# Fitting a minibinder to a DUF1569 protein

The surface this binder covers has a cluster of histidines, a loop running beside them, and a helical stretch rich in tryptophan and aliphatic residues. It belongs to a DUF1569 domain-containing protein from Neorhodopirellula lusitana. The 70-residue minibinder meets it with two helices and their connecting loop.

Target sequence: MTRRKLNFDSLDEVIQEAQRLLASGYTRNGNWSLGQACRHMRLTIEANMDGYPWWMSITAPVRPLLRWLVLPKLLRGDSPAGLMTAGMFVPPDDMNDAEEIALLAEAVARFKGYQGRLYPHPGFGRLSHSEFERFHAMHAAHHLGFLA

Starting binder: LKESRDAVKRTADRVAGFVSGYLEPGKGESPPKPGASPEEAEAADRKFLEKLPRDFRRAVEKFRKDLAAQ

Predicted complex (target, then binder):
């Protein structure tokens, strides 16, 4: 596996790295282009503010155990390989990289200024705004790590 | 004991990954089938997610039984 192990402390660093990849050009070591990775990250950040499909509530009874077992390693950058994601988070083919970076930057700005209730995460339950920012940053680190 | 502990970790990762959007490029299962309507894609996601917490709970129960047998 040729994934870089990136570590971001904030969502601003995510945008900086995406912009750097656009400017320098990049190689794809995974299935997604830069634009697709940015779209995927935007969809997950927006769901945190806007809500998840009702049927994801099926995980509610196991969320505390999942949070205890999985979340710390994701925050360390030890994200596992070979996982399938829900289709609502899968980006379309043929994205414009620059356009998707701009849209992601808008979602990041919205998230950083967001004063509403963030929805409980379907895998981890309730997290604080700062915990969610770190989670989203490390989620982006996972996907941007496949681009060099 | 090691085997059942590893199964707990793997199944936990599957549940968390599915709802978190983690995907290993080139090795993950396919996204919803091409040409599926939005309703068909959602139904497939729901059906698939129903299995994951069940598999996780089964792995946890097996680990508990293996641990009790120490």
């Amino acid at each position: 596996m040729t994934r870089r192990k990136l570590n971001f402390d904030s969502l601003d660093e995510v945008i900086q790295e995406a912009q750097r990849l656009l400017a320098s050009g990049y190689t794809r070591n995974g299935n997604w282009s830069l634009g697709q990775a940015c779209r995927h990250m935007r969809l997950t950040i927006e769901a945190n503010m806007d809500g998840y499909p009702w049927w994801m509530s099926i995980t509610a009874p196991v969320r505390p155990l999942l949070r205890w077992l999985v979340l710390p390693k994701l925050l360390r950058g030890d994200s596992p390989a070979g996982l399938m994601t829900a289709g609502m988070f899968v980006p379309p083919d043929d994205m414009n990289d620059a356009e998707e970076i701009a849209l992601l930057a808008e979602a990041v700005a919205r998230f950083k200024g967001y004063q509403g209730r963030l929805y409980p995460h379907p895998g981890f339950g309730r997290l604080s705004h700062s915990e969610f920012e770190r989670f989203h940053a490390m989620h982006a680190a996972h996907h941007l790590g496949f681009l060099a | 004991l090691k085997e059942s502990r590893d199964a707990v970790k793997r199944t936990a990762d599957r549940v968390a990954g599915f709802v978190s959007g983690y995907l290993e490029p080139g090795k993950g299962e396919s996204p919803p089938k091409p040409g599926a309507s939005p309703e068909e894609a959602e139904a497939a996601d729901r059906k698939f997610l129903e299995k994951l917490p069940r598999d996780f709970r089964r792995a946890v129960e097996k680990f508990r039984k293996d641990l009790a047998a120490q």

Every structure and effect described here comes from computation, and none is measured. Each trial makes one replacement in the incumbent, the best design so far, and is judged against it.

## The connecting loop and first helix

Trial 1 is G28K, predicted to be strongly unfavorable for binding. The binder's Gly28 only grazes target Gly82, and with lysine the complex has no reliable pose. So faint a contact explains little, though the loop may need a backbone shape that glycine adopts easily.

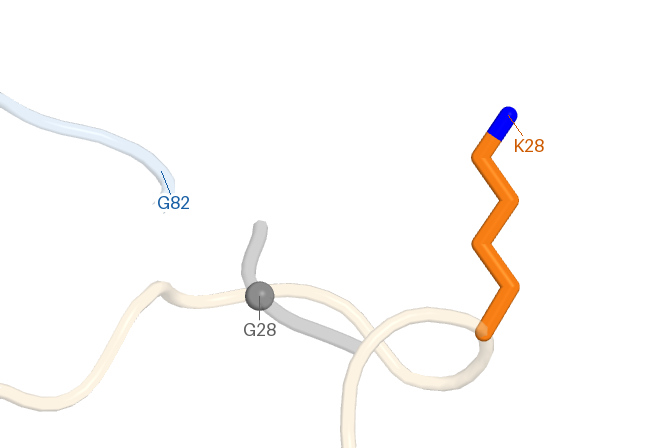
G28K overlaid on the earlier pose near target Gly82, with the old side chain gray, the new one orange and target residues blue. Here and below, any dashes link polar atoms that lie close in one sampled model; the text counts only contacts that most of the models share.

If you make K9L, as trial 2 does, predicted binding goes up. Lys9, in the first helix, has no stable target contact, while leucine brushes target Leu69. Elsewhere, binder Asp13 gains packing and a hydrogen bond with target Ala81, and binder Tyr22 shifts from target Ser79 to Pro80. A nonpolar side chain plausibly suits this nonpolar edge, although the direct contact is slight. K9L joins the incumbent.

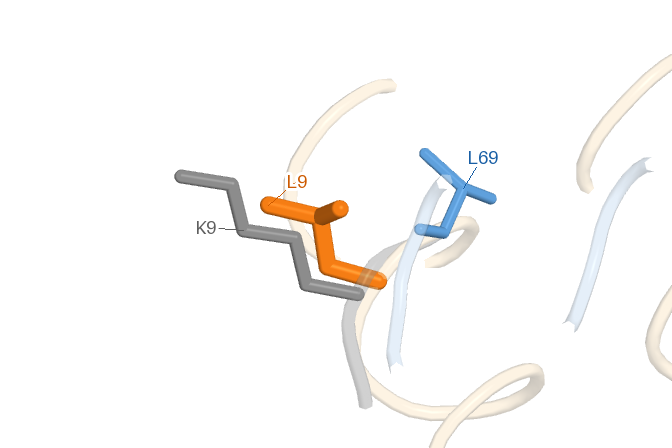
K9L beside target Leu69.

In trial 3, mutant F18Q has greatly diminished predicted binding. Phe18, in the first helix, lies against target Met84, Thr85 and Ala86, while its backbone hydrogen-bonds to the latter two. Glutamine leaves no dependable pose, suggesting that a polar amide cannot supply the packing that holds these backbones together.

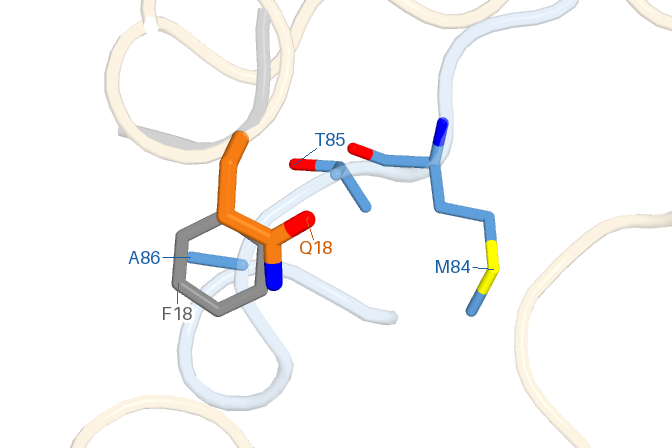
F18Q with target Met84, Thr85 and Ala86.

What V19I does in trial 4 is reduce predicted binding. The binder's Val19 nestles against target Met56 and Pro122. Isoleucine keeps Pro122 and reaches Thr59 and Gly123 but loses Met56, and binder Leu23 leaves target Thr85. The extra carbon may shift the fit in a confined space.

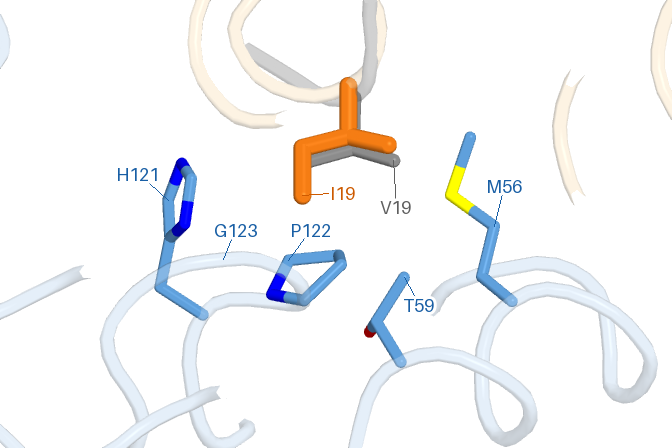
V19I among target Met56, Thr59, His121, Pro122 and Gly123.

## The second helix and the histidine cluster

Following D45L in trial 5, the target is expected to be bound far worse than by the incumbent. Asp45, in the second helix, rests on target Trp55 and Ala86 and hydrogen-bonds to the backbone of Gly87 and Met88. Leucine's side chain cannot form such bonds, which may be why no convincing pose emerges.

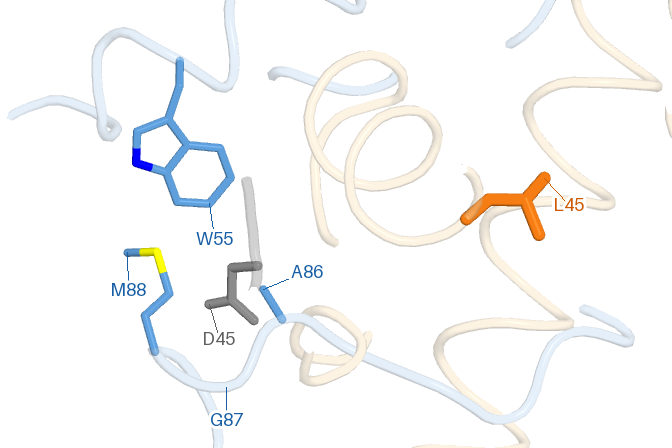
D45L overlaid on the earlier pose, with target Trp55, Ala86, Gly87 and Met88.

Trial 6, L23P, is predicted to be favorable. In the binder's loop, Leu23 touches target Trp32, Met84 and Thr85, with a backbone hydrogen bond to His142. Proline keeps that bond and trades Met84 for His143. Although the recent Asp13 and Tyr22 contact changes reverse, the design improves, perhaps because proline's ring restrains the loop in a useful shape. L23P is carried forward alongside K9L.

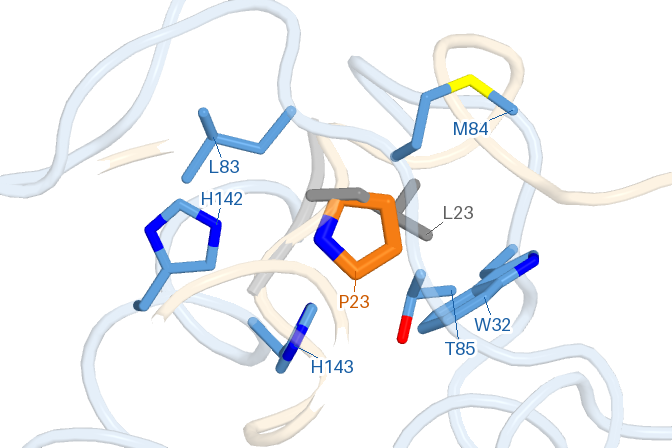
L23P with target Trp32, Met84, Thr85, His142 and His143.

Make Y22S, as in trial 7, and predicted binding drops sharply. The loop's Tyr22 packs against target Leu74, Ser79, Phe135, His139 and His142, and its hydroxyl bonds to the His139 backbone. Serine only skims Leu83, Thr85, His139 and His143. It retains a hydroxyl but apparently lacks the reach and bulk to fill this pocket.

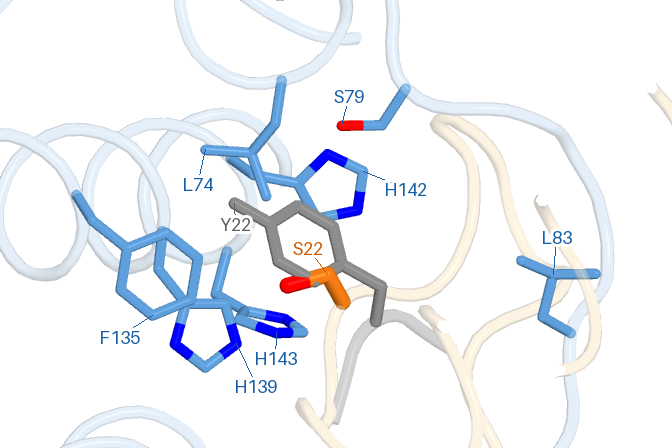
Y22S among target Leu74, Ser79, Phe135, His139 and His142.

Mutant D45G, in trial 8, shows greatly diminished binding in the prediction. Removing the binder's Asp45 side chain removes its means of packing on target Trp55 and Ala86 and bonding to the Gly87 backbone, and the pose becomes uncertain. Glycine can also weaken a helix, but the similar result with leucine points to the carboxylate as the shared loss.

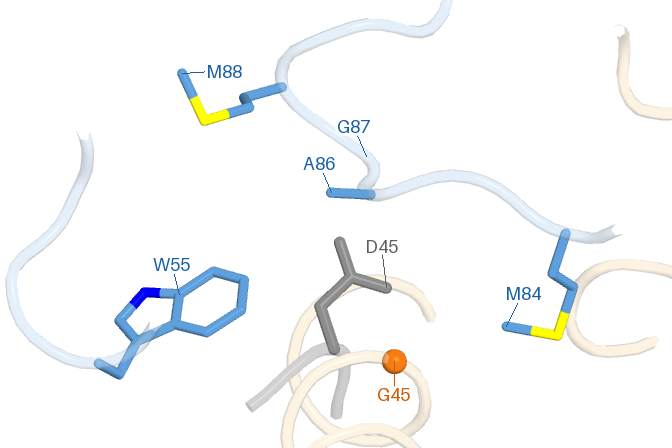
D45G with target Trp55, Ala86, Gly87 and Met88.

In trial 9, G21D cuts predicted binding severely. The backbone of the loop's Gly21 hydrogen-bonds to target His40, His139 and His143. Aspartate preserves these bonds and adds packing against His40 and Phe89, so lost bonds are not the explanation. Crowding, backbone strain or burial of a charge could be.

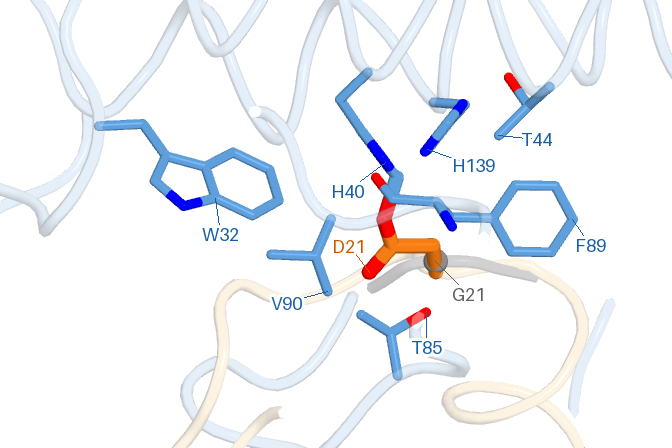
G21D near target His40, Phe89 and His139.

After Y22A in trial 10, the target is predicted to be held far less well than by the incumbent. Alanine gives up the tyrosine's pocket contacts and makes just a backbone hydrogen bond to target His143. A new bond from the binder's Glu24 backbone to target His142 does not compensate. As with serine, the missing ring is the likely cause.

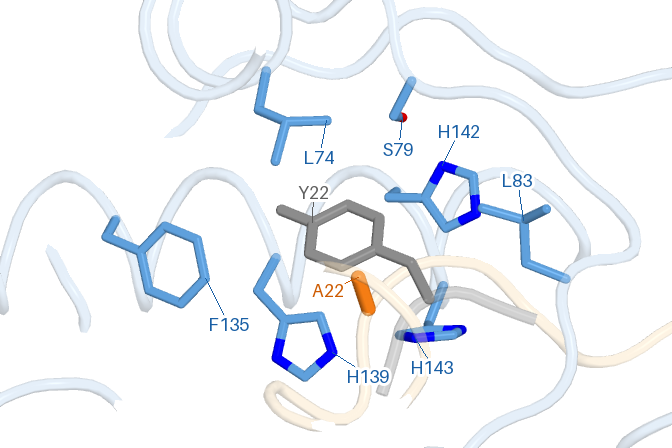
Y22A with target Leu74, Phe135, His139, His142 and His143.

## Around the target's tryptophans

Trial 11 brings R46L, computed to be strongly unfavorable. Arg46, in the second helix, lies along target Trp54 and Trp55, whereas leucine reaches only Trp55. Binder Leu49 and Glu50 also lose target Thr59 and Ile58, and Tyr22 loses its bond to target His139, though binder Ala12 gains target Leu69. Arginine's length and flat, charged tip probably suit the two aromatic rings better.

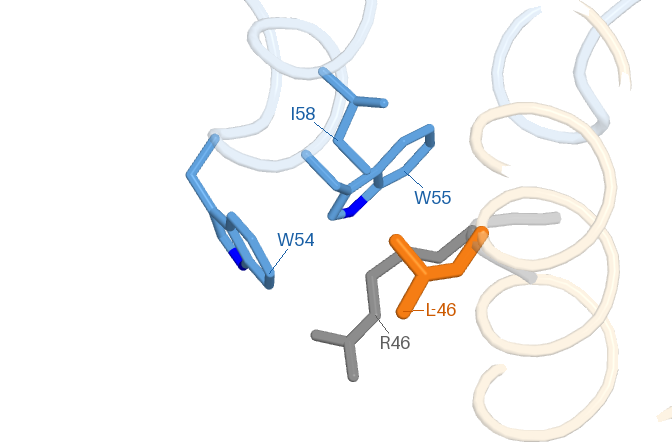
R46L beside target Trp54, Trp55 and Ile58.

If you make E29K, in trial 12, predicted binding stays about where it was. The loop's Glu29 packs against and hydrogen-bonds to target Trp32. Lysine instead lightly touches Leu83, Met84 and Thr85, while binder Pro32 picks up target Gly87. Tolerating a charge reversal suggests that this position contributes little. The incumbent keeps Glu29.

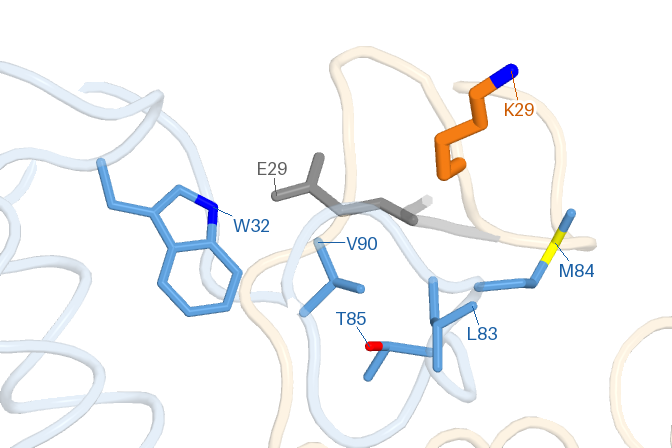
E29K with target Trp32, Leu83, Met84 and Thr85.

## Where the two helices meet the target

Mutant P53T, in trial 13, has enhanced predicted binding. Pro53, within the second helix, just brushes target Ile58 and Thr59, and threonine adds a light touch on Val62. Binder Val60 gains target Leu65, while Asp45 loses target Ala86. Threonine restores a backbone NH, which may let the helix settle better along this nonpolar stretch. P53T enters the incumbent.

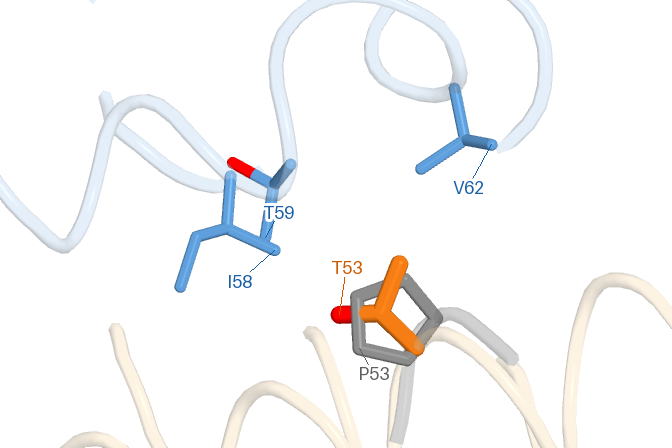
P53T beside target Ile58, Thr59 and Val62.

What S20N does in trial 14 is weaken predicted binding. Ser20, at the end of the first helix, hydrogen-bonds to target His121 and, through its backbone, to His139. Asparagine keeps the first bond and packs against Thr44 and His121, but loses the second. The larger side chain may nudge the backbone out of place.

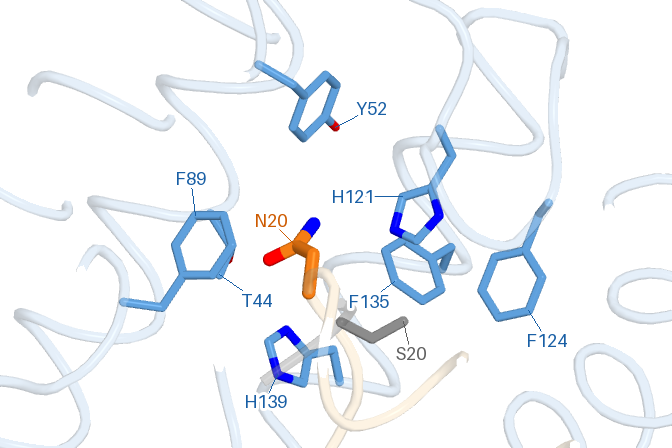
S20N with target Thr44, His121 and His139.

Following F56Y in trial 15, the target is expected to be bound less well than by the incumbent. Phe56, in the second helix, sits among target Val62, Leu65, Leu66 and Leu69. Tyrosine loses Leu69, and new backbone bonds from the binder's loop to target His142 and Asn31 do not make up the difference. A hydroxyl is probably unwelcome in this oily patch.

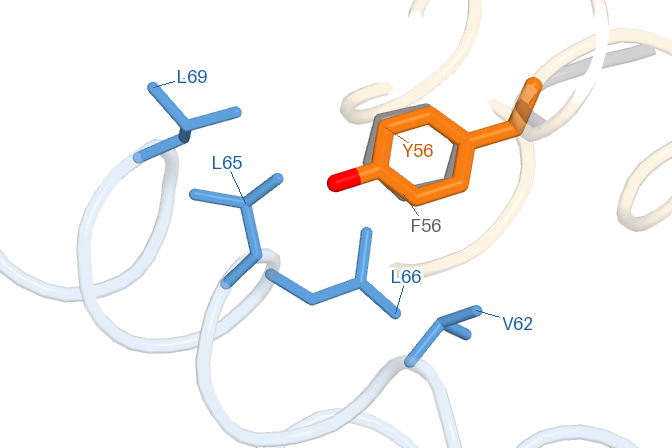
F56Y among target Val62, Leu65, Leu66 and Leu69.

Trial 16, V19A, is unfavorable in the prediction. Alanine in the first helix still touches target Pro122 but no longer reaches Met56. Both the larger isoleucine and the smaller alanine lose Met56, suggesting that valine's particular size and shape matter.

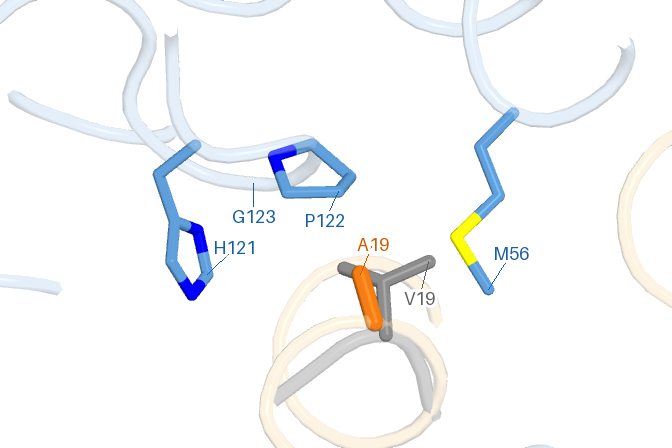
V19A with target Met56, His121, Pro122 and Gly123.

Make F18M, as trial 17 does, and predicted binding goes down. Methionine keeps the packing on target Thr85 and Ala86 and adds backbone hydrogen bonds, but loses the ring's packing on Met84. Binder Ser20 also loses its bond to target His121. The setback is milder than with glutamine, consistent with a site that prefers nonpolar side chains and especially a broad ring.

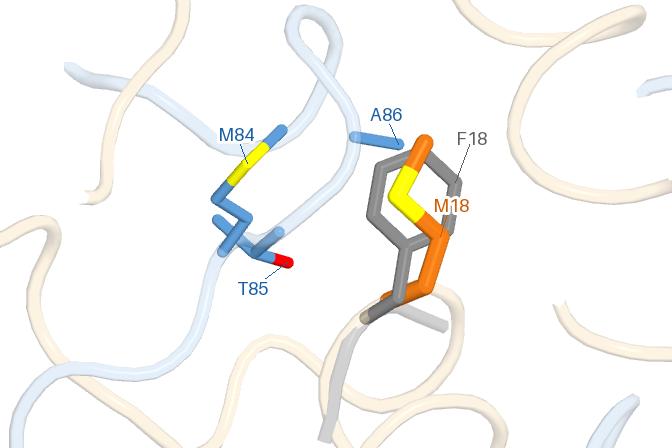
F18M with target Met84, Thr85 and Ala86.

## What this surface asks of a binder

The best design carries K9L, L23P and P53T. Its modelled interface is confident, and it is predicted to bind far better than the starting binder.

Final binder: LKESRDAVLRTADRVAGFVSGYPEPGKGESPPKPGASPEEAEAADRKFLEKLTRDFRRAVEKFRKDLAAQ

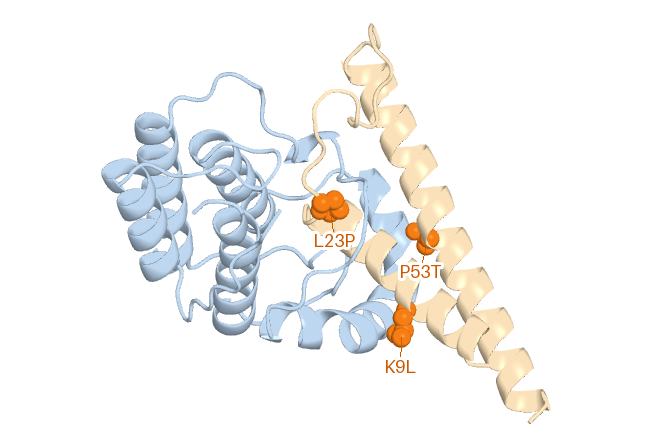
The whole final complex, with the target pale blue, the binder pale orange and the side chains changed from the start as orange spheres.

The predictions favor a closely fitted run of binder residues from 18 to 22. It has phenylalanine at 18 against target Met84 to Ala86, valine at 19 between Met56 and Pro122, a small serine at 20 by His121, glycine at 21 among the histidines, and tyrosine at 22 filling the pocket lined by Leu74 and Phe135. On the second helix, they favor aspartate at 45 bonding to the target's Gly87 backbone, arginine at 46 along Trp54 and Trp55, and phenylalanine at 56 in the aliphatic patch.

The predicted gains lie around these anchors: leucine at binder position 9, proline at loop position 23, and threonine in place of proline at helical position 53. Position 29 accepts either charge. The predictions argue against shrinking Tyr22, resizing Val19, enlarging Ser20 or Gly21, putting lysine at 28, adding polarity at 18 or 56, and stripping the charged groups from 45 and 46.